The target is the aliphatic sulfonates import ATP-binding protein SsuB.

Target sequence: MLRGIDLDLPTHTLIRIEGANGTGKSTLLRLLAGIDAPTEGRISGRRARTAYVPERFPAALPFTASGYLVHLGRIHGLRTPEAADRARSWLARFGAAGHARTPLPELSKGTSQKVAVAQAFLAEPELLILDEAWTGLDTAARDELDRAVAERVASGATVVFVDHDPRRLAGAADAVFRIEGNTLLAAPGAPATGTGPRIRIEAAGPPGAKLPAGLPGAPEHTPAPGGGVRLTVAAAHSDALLRTLLTAHPPWHIRHVATAPARVESPGPHRSATDPGDRPTPEAP

Starting binder sequence: QKKILKKKKGKKTEEVLKELYDILAIFNPKQNPENVLGALIDIIRDIRKDPNLKEVAKELIEFLKEFAKKNGLDDFLKELDELE

Folding the sequences together gives this model.
């Protein structure tokens, strides 16, 4: 049983949970989804739309794949015609359109997993909890799930996932946590900021303009040559950041967007003062 | 808790109810009861279309009534009574 969980779930964020087998990862995910009550502390915040992909597919339900998705879309507040349209679209995206009328108990394990991940996306969740969701998917569906997760994060969602494959979404997580004993700890060397790819944005506002408050991804900012500002942010937040700048009042002008250079840009020292346990951010495997 | 699952029912009825209860555990009706209630009512209606699942619908209604009483969901309890 995990103790005293006070986890902040910020927007536009991908969070990986790690831990040895049997350490309570699924228990934590159930708590984050609001299914179980915490023993100590409280998980609070907005829960308007939360989707959860459980480790086990509910194969005994007496519905077709599309019927199951429509029921779950209704739970999320969609009216039936919209739920049906989105169910069709997401089944197609995961390569399961041909099984829309198939009863859940008759689905193969691979196809049932496609249905399980499809149900999670149709209501555009603000919080998405994935418990081993890639397991059982073929390569095309795994690639599609990767894209769908990235789209949800870019649209402002918080996505929390567990996967046994350490390469799953490697470098994309904004935060990594590890369950050790009964506690949740930030993983050693985990990026509190920026071990994944980073984007540099140079932008200019009118003279005297201030940056909008609450910039996505909490970018680093410095003055830009020639006036304006240079913002550096994790790649996963760069689109949201650009949108915020372009829709500000007054709007900001985007002068340049590029991948950020390595932290050690000058050719002088080849070794930095970084922790020996850290890998270089963009070059890490 | 799934205390009702300890009743001796047909294997299919028990399995369907278990899966429905797992769905209920994923969603918190206290935080968003209208969405859950509407979907559960429509789930019951869909199940009732199959006469072989009459016992599933009956057991689900009874379970949801007990859940509603335990959690003070009086409007939901009234809707469940109207389904019978």
């Amino acid at each position: 049983m995990l103790r005293g969980i006070d986890l902040d779930l910020p927007t536009h964020t991908l969070i990986r949970i790690e831990g040895a087998n049997g350490t309570g990862k699924s228990t934590l995910l159930r708590l984050l989804a609001g299914i179980d009550a915490p023993t100590e502390g409280r998980i609070s915040g907005r829960r308007a739309r939360t989707a959860y992909v459980p480790e086990r597919f509910p194969a005994a339900l007496p519905f077709t794949a599309s019927g199951y998705l429509v029921h779950l879309g209704r739970i999320h507040g969609l009216r039936t015609p919209e739920a049906a349209d989105r169910a069709r679209s997401w089944l197609a995206r995961f390569g399961a359109a041909g099984h829309a009328r198939t009863p859940l108990p008759e689905l193969s394990k691979g196809t049932s997993q496609k249905v399980a991940v499809a149900q999670a996306f149709l209501a555009e969740p603000e919080l998405l909890i994935l418990d081993e969701a890639w397991t059982g998917l073929d390569t095309a569906a795994r690639d599609e799930l990767d894209r769908a997760v990235a789209e949800r994060v870019a649209s402002g969602a918080t996505v929390v996932f567990v996967d046994h494959d350490p390469r799953r979404l490697a470098g994309a997580a904004d935060a990594v946590f590890r369950i050790e004993g009964n506690t949740l700890l930030a993983a050693p060397g985990a990026p509190a900021t920026g071990t994944g790819p980073r984007i540099r944005i140079e932008a200019a506002g009118p003279p005297g303009a201030k940056l909008p408050a609450g910039l996505p991804g909490a970018p680093e900012h410095t003055p830009a040559p020639g006036g304006g500002v240079r913002l550096t942010v994790a790649a996963a937040h760069s689109d949201a950041l650009l949108r915020t700048l372009l829709t500000a009042h007054p709007p900001w002008h985007i002068r340049h967007v590029a991948t950020a250079p390595a932290r050690v840009e000058s050719p002088g020292p080849h070794r930095s003062a970084t922790d020996p346990g850290d890998r270089p951010t963009p070059e890490a495997p | 808790q799934k205390k009702i699952l300890k009743k001796k029912k047909g294997k299919k009825t028990e399995e369907v109810l278990k899966e429905l209860y797992d769905i209920l555990a994923i969603f918190n009706p206290k935080q968003n009861p209208e969405n859950v209630l509407g979907a559960l009512i429509d789930i019951i209606r869909d199940i009732r279309k199959d006469p072989n699942l009459k016992e599933v619908a009956k057991e689900l209604i009874e379970f949801l009534k007990e859940f509603a009483k335990k959690n003070g969901l009086d409007d939901f309890l009234k809707e469940l009574d109207e389904l019978e």

Both the structures and the outcomes described here were computed by a structure prediction model, and no experiment has checked them.

Round 1 tested F27->A + I47->V on the starting binder. F27, at the end of the binder's helix 2, lay against target I75, while I47 on helix 3 rested on target F63. The edited design ranked far higher than the start, so both edits were carried forward. A27 made only slight contact with target R47, I75 and H76, V47 stayed on F63, and binder N35 now met target G77. A bulky aromatic may have been a poor fit at position 27, although the two edits were not separated.

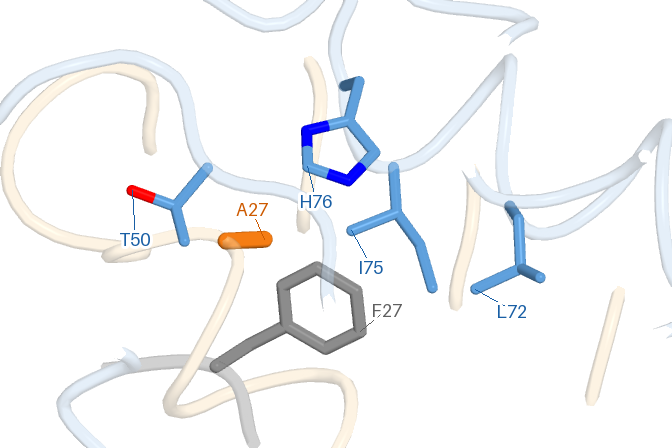
F27->A on the binder, with the old side chain in gray, the new one in orange and target residues T50, L72, I75 and H76 in blue. The close-ups each come from a single predicted structure, whose polar contacts are dashed; only those that persist from model to model count as bonds in the text.

Round 2 tried L20->I + N28->K. In the working design, L20 on helix 2 packed against target L61 and F63, and N28, in the loop after that helix, lay along target R47. The pair was predicted to be neutral, and the working design stayed as it was. I20 kept L61 but not F63. K28 stayed beside R47 and added a hydrogen bond to target T50. That new bond may have been offset by placing a positive lysine near a positive arginine.

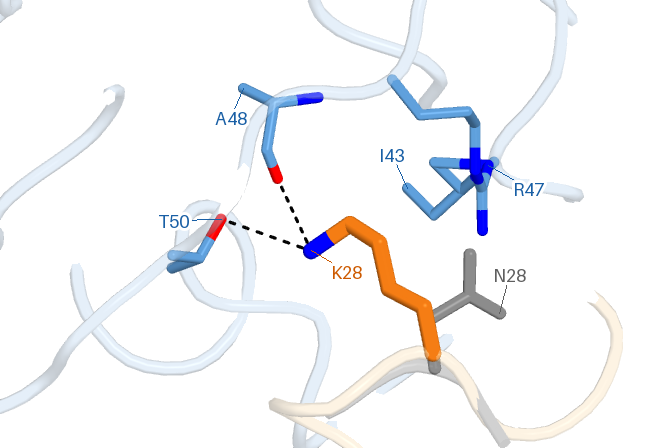
N28->K in the binder loop, with target residues R47, A48 and T50 nearby.

Round 3 combined A27->I + A39->Q. A27 made slight contact with R47, I75 and H76 of the target; A39, on the binder's helix 3, sat against target R74 and I75. The pair underperformed the working design in silico by a wide margin and was dropped. The model could not place the edited binder with confidence, so its new contacts cannot be read. Both replacements are larger than alanine, and crowding at one or both sites is a plausible cause.

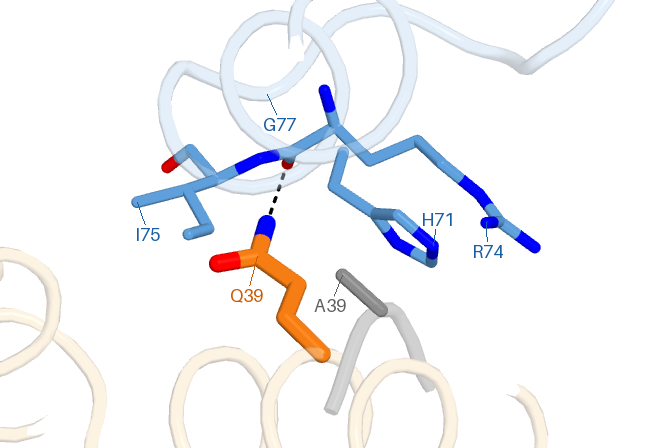
A39->Q on binder helix 3, facing target residues H71, R74, I75 and G77.

Round 4 changed three neighbors, A25->K + I26->Y + K30->V. The backbones of A25 and I26, both on helix 2, hydrogen-bonded to target R47, and the I26 side chain also packed on target I35, T50 and Y52. K30, in the following loop, had no steady target contact. The edits were predicted to be deleterious, and none was kept. K25 lay on I35, and Y26 held I35 and Y52 but lost T50; neither backbone bond to R47 remained. Tyrosine's greater bulk may have suited this pocket less well than isoleucine, though three edits were made at once.

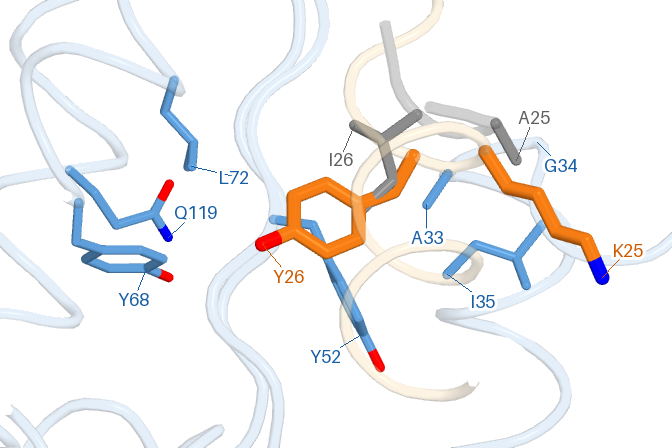
I26->Y and A25->K on binder helix 2, with target residues A33, I35, Y52 and L72 among those drawn.

Round 5 introduced E15->K + D22->E + N35->T. On helix 2, E15 rested on target A60, and D22 formed a salt bridge with target R30 while packing on I35. N35, near the start of helix 3, touched target G77. The design ranked level with the working design, which was left unchanged. K15 still met A60, and E22 preserved both the salt bridge and the I35 contact, as expected when one acid replaces another. T35 only grazed R74, I75 and G77, while the side chain of binder E19 gained hydrogen bonds to the backbone of A60 and L61.

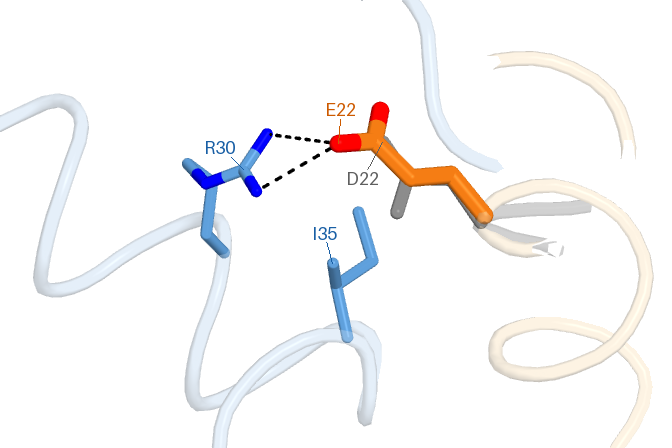
D22->E on binder helix 2, beside target residues R30 and I35.

Round 6 brought D22->E back, now with A27->S + I43->V. D22 again bridged R30 and packed on I35, A27 lightly touched R47, I75 and H76, and I43 on helix 3 packed against target H71 and I75. The trio was predicted to boost binding, and all three edits entered the working design. E22 kept both of its partners, S27 still brushed I75 and H76, and V43 held H71 while giving up I75. Elsewhere, binder V16 reached target P62, and the side chain of N35 exchanged its G77 contact for a hydrogen bond to the backbone of R74. The slimmer valine may have let helix 3 settle better, but this round did not isolate it.

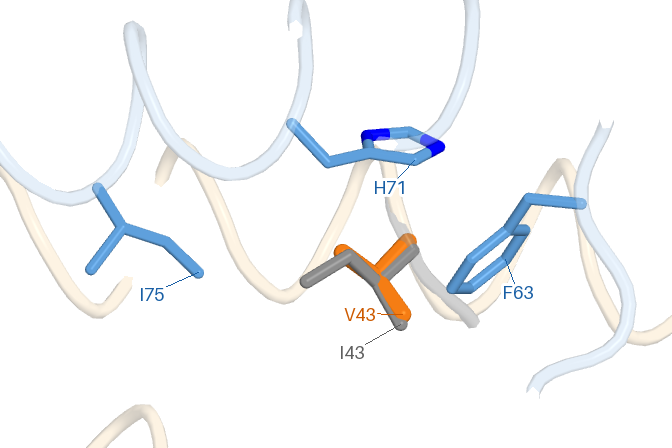
I43->V on binder helix 3, with target residues F63, H71 and I75.

Round 7 paired E19->Q + Y21->R. E19, on helix 2, packed on target P58 and L61; Y21, on the same helix, had no steady target contact. The double edit ranked lower than the working design and was set aside. Q19 kept P58 and L61, R21 remained without a steady partner, and V16 lost P62. These contacts do not clearly explain the drop, nor do they show which edit caused it.

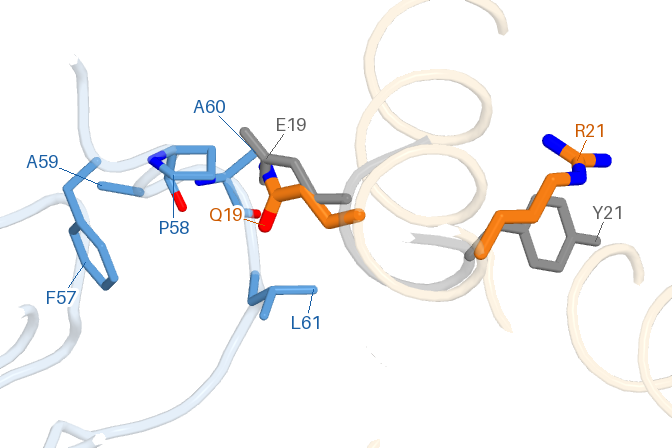
E19->Q and Y21->R on binder helix 2, near target residues F57, P58, A59, A60 and L61.

Round 8 tested I23->L + I26->Y, two positions on helix 2. I23 packed on target L72 and I75, and I26 on I35, T50 and Y52. The result was a large predicted loss of binding, and the working design stood. L23 kept L72 but lost I75. Y26 held all its earlier partners and added target A51, so a longer contact list did not bring a better prediction. Changes in side-chain shape within a close-packed greasy surface may be to blame, with the two edits' shares unknown.

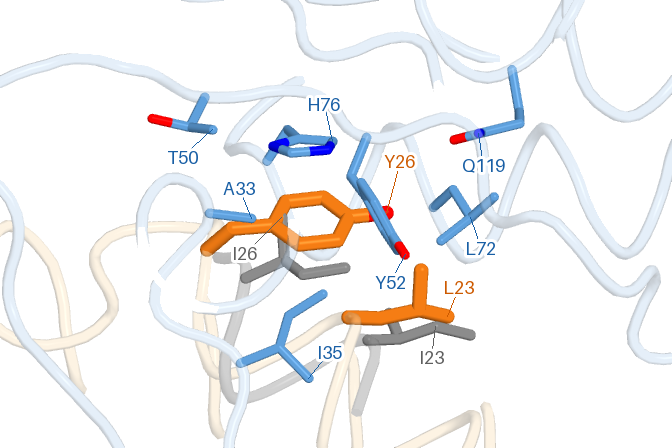
I26->Y and I23->L on binder helix 2, with target residues I35, T50, Y52 and L72 among those drawn.

Round 9 returned to E19->Q, this time with S27->A. E19 lay on P58 and L61, and S27 brushed I75 and H76. The pair was predicted to be neutral, so neither edit was adopted. Q19 kept its packing and its side chain gained hydrogen bonds to the backbone of A60 and L61, while A27 made the same slight contacts as serine. Glutamine is similar in size to glutamate and still polar, which may be why the swap was tolerated here.

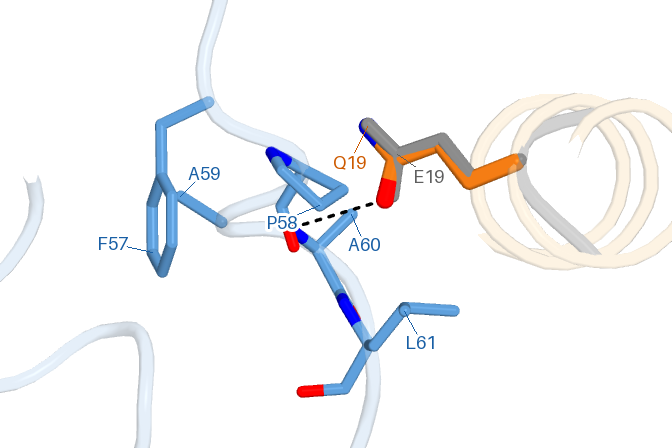
E19->Q on binder helix 2, against target residues F57, P58, A59, A60 and L61.

Round 10 joined I26->V on helix 2 to A39->L on helix 3. I26 packed on I35, T50 and Y52, and A39 on R74 and I75. The edited binder fell far below the working design in the ranking, and both edits were discarded. The whole pose shifted. V26 now touched A33 and A51 as well as its old partners, L39 met H71 and I75 but not R74, and the salt bridge between binder D42 and target R74 disappeared. The larger leucine may have pushed helix 3 away from its seat, though the valine could also have contributed.

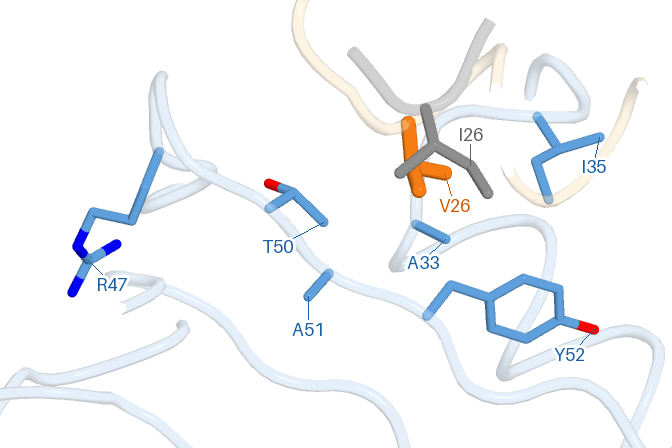
I26->V on binder helix 2, with target residues A33, I35, R47, T50, A51 and Y52.

Round 11 tried K12->Q + I26->L, both on helix 2. K12 only skimmed target A60, whereas I26 was packed on I35, T50 and Y52. The combination underperformed in silico, and the working design was retained. Q12 had no steady contact; L26 kept all three partners and added A33, while V16 again lost P62. Leucine is as greasy and as large as isoleucine but branches differently, so shape may matter at position 26.

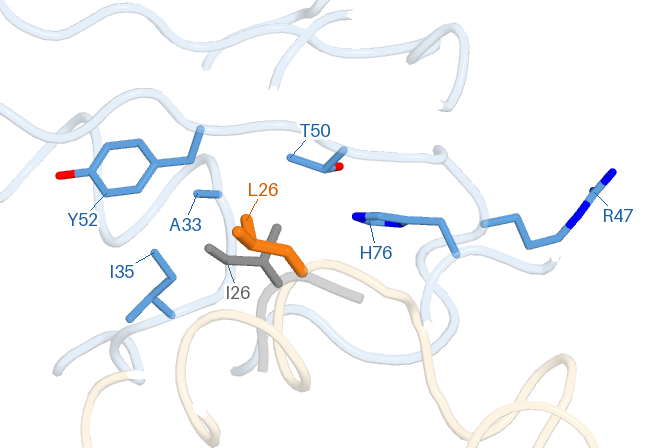
I26->L on binder helix 2, with target residues A33, I35, T50 and Y52 among those drawn.

Round 12 revisited N28->K and added K58->R. N28 lay along target R47, and K58, on helix 4, had no steady contact with the target. The edits made no appreciable difference to the ranking, and neither was carried forward. K28 again stayed by R47 and hydrogen-bonded to T50, and R58 remained without a steady partner. As before, the new bond may have been balanced by the nearness of two positive charges.

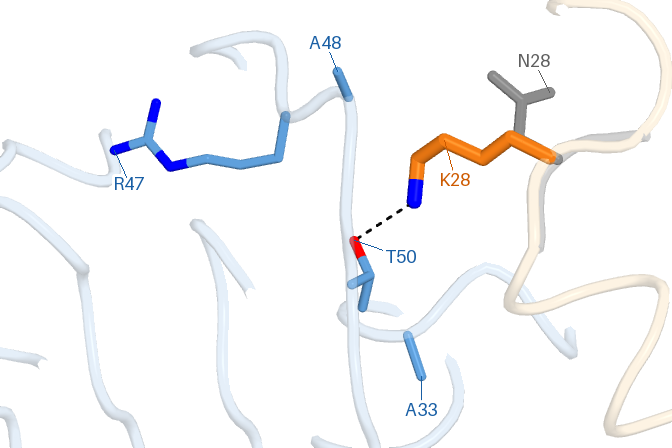
N28->K in the binder loop, near target residues A33, R47, A48 and T50.

Round 13 combined E19->Q + P29->A + L60->V. E19 packed on P58 and L61; P29, in the loop between helices 2 and 3, and L60, on helix 4, had no steady target contact. Predicted binding was greatly diminished, and the working design was kept. Q19 held its two partners, but L20 lost L61, N35 lost its bond to the backbone of R74, and V16 lost P62. Since the alanine and valine touched nothing on the target, the harm may have come through the binder's own fold; proline stiffens a loop in a way alanine does not.

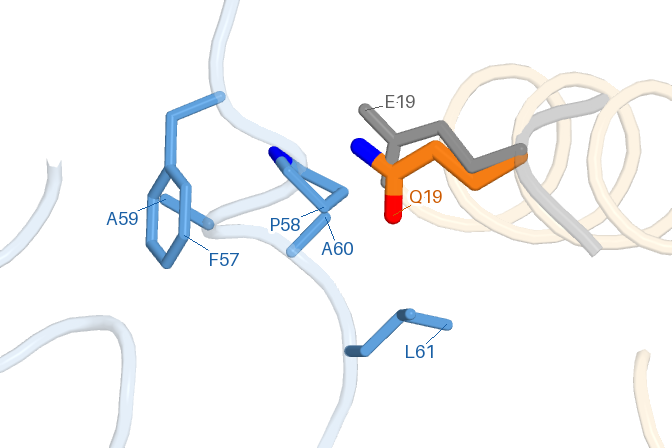
E19->Q on binder helix 2, with target residues F57, P58, A59, A60 and L61.

Round 14 grouped E19->Q + I23->L + P29->A. E19 rested on P58 and L61, I23 on L72 and I75, and P29 had no steady target contact. The trio was predicted to be strongly deleterious and went no further. Q19 added A60 to its packing and gained side-chain hydrogen bonds to the backbone of A60 and L61. L23 kept L72 but again lost I75, and E22 no longer packed on I35. The lost I75 contact may be part of the reason, but P29->A remains an equal suspect.

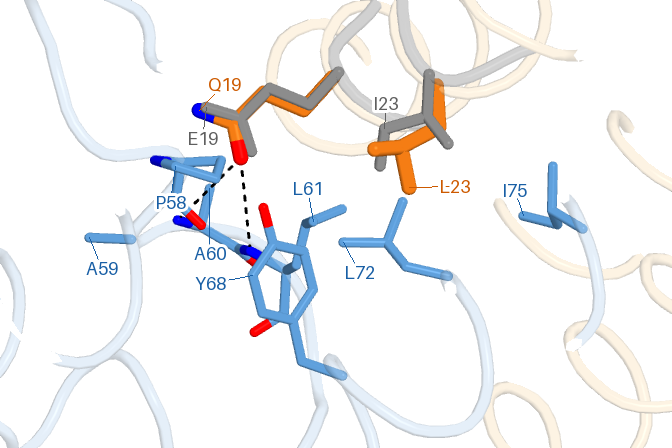
E19->Q and I23->L on binder helix 2, with target residues P58, A60, L61, L72 and I75 among those drawn.

Round 15 tested E22->M + I26->L + D46->Y. E22 bridged R30 and packed on I35, I26 packed on I35, T50 and Y52, and D46 on helix 3 packed on F63 and H71 and hydrogen-bonded to H71. The design ranked far lower than the working design, which was unchanged. No trustworthy pose emerged, so the new contacts are unknown. Methionine has no charge to pair with R30, which may account for part of the loss.

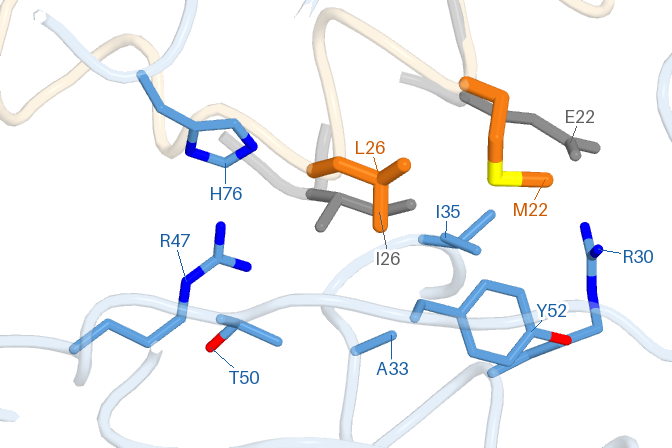
I26->L and E22->M, with the variant laid onto the earlier design's pose, near target residues R30, I35, T50 and Y52.

Round 16 made the edits E22->D + D46->Q + L53->V. E22 held R30 and I35, D46 held F63 and H71, and L53, in the loop after helix 3, packed on target P62. The set performed much worse in silico and was rejected. D22 kept both the salt bridge and the I35 contact. Q46 stayed on F63 but lost H71 entirely, and V53 no longer reached P62, perhaps because valine is shorter than leucine. The bond from N35 to the backbone of R74 was also gone.

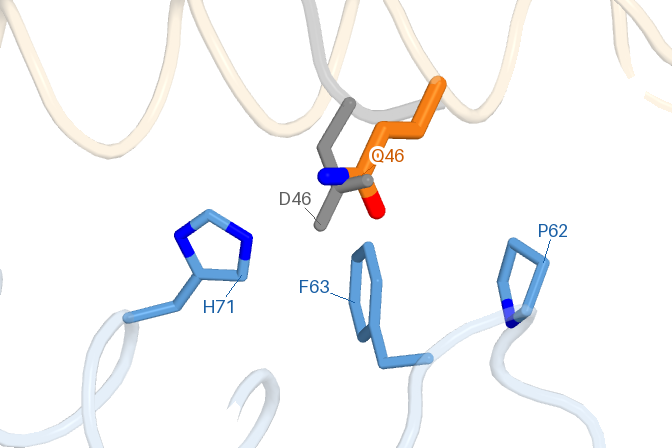
D46->Q on binder helix 3, with target residues P62, F63 and H71.

Round 17 paired E19->Q with G38->E. E19 packed on P58 and L61, and G38, on helix 3, barely met target R74. The outcome was predicted to be neutral, and the working design did not change. Q19 added A60 and side-chain hydrogen bonds to the backbone of A60 and L61; E38 still only grazed R74. A negative charge near R74 might have been expected to help, but no salt bridge formed.

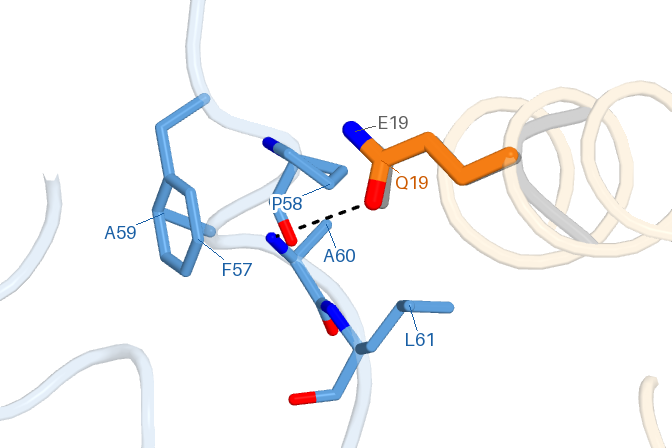
E19->Q on binder helix 2, beside target residues F57, P58, A59, A60 and L61.

The best design overall was therefore the one from round 6, which carries D22->E, F27->S, I43->V and I47->V relative to the start. It ranked far higher than the starting binder, and its interface was modelled with confidence.

Final binder sequence: QKKILKKKKGKKTEEVLKELYEILAISNPKQNPENVLGALIDVIRDVRKDPNLKEVAKELIEFLKEFAKKNGLDDFLKELDELE

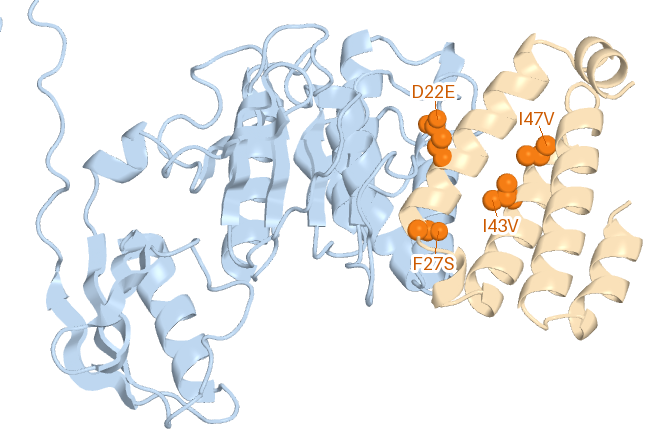
The whole final complex, with the target in pale blue, the binder in pale orange and the side chains that differ from the start as orange spheres.

Taken together, the predictions favor a binder that lays two helices on this target. On helix 2, positions 20, 23 and 26 supply greasy contacts to L61, to L72 and I75, and to I35, T50 and Y52. Isoleucine is the favored choice at 26: tyrosine, valine and leucine all appeared in losing designs, though always alongside other edits. I23->L also lost both times, again in company. Position 22 favors an acid facing R30, and aspartate and glutamate both preserved that salt bridge. Position 27 favors a small residue, alanine or serine, over phenylalanine, while isoleucine there appeared only in a failed pair.

On helix 3, the predictions favor alanine at 39, where glutamine and leucine both accompanied large losses, and aspartate at 42 to pair with R74. Valine at 43 and 47 came with gains, against H71 and F63 respectively. Aspartate at 46, which contacts both F63 and H71, looks worth keeping, since tyrosine and glutamine each appeared in much weaker designs. Leucine at 53 covers P62, and its one replacement lost that contact.

Some positions appear more forgiving. E19->Q was neutral in two pairings and N28->K in both of its trials, so extra hydrogen bonds there did not improve the prediction. P29 deserves caution despite touching nothing on the target, because both designs with alanine there ranked far lower. Above all, the predictions advise against adding bulk at 27 or 39, removing the acid at 22, or judging an edit by its number of contacts alone.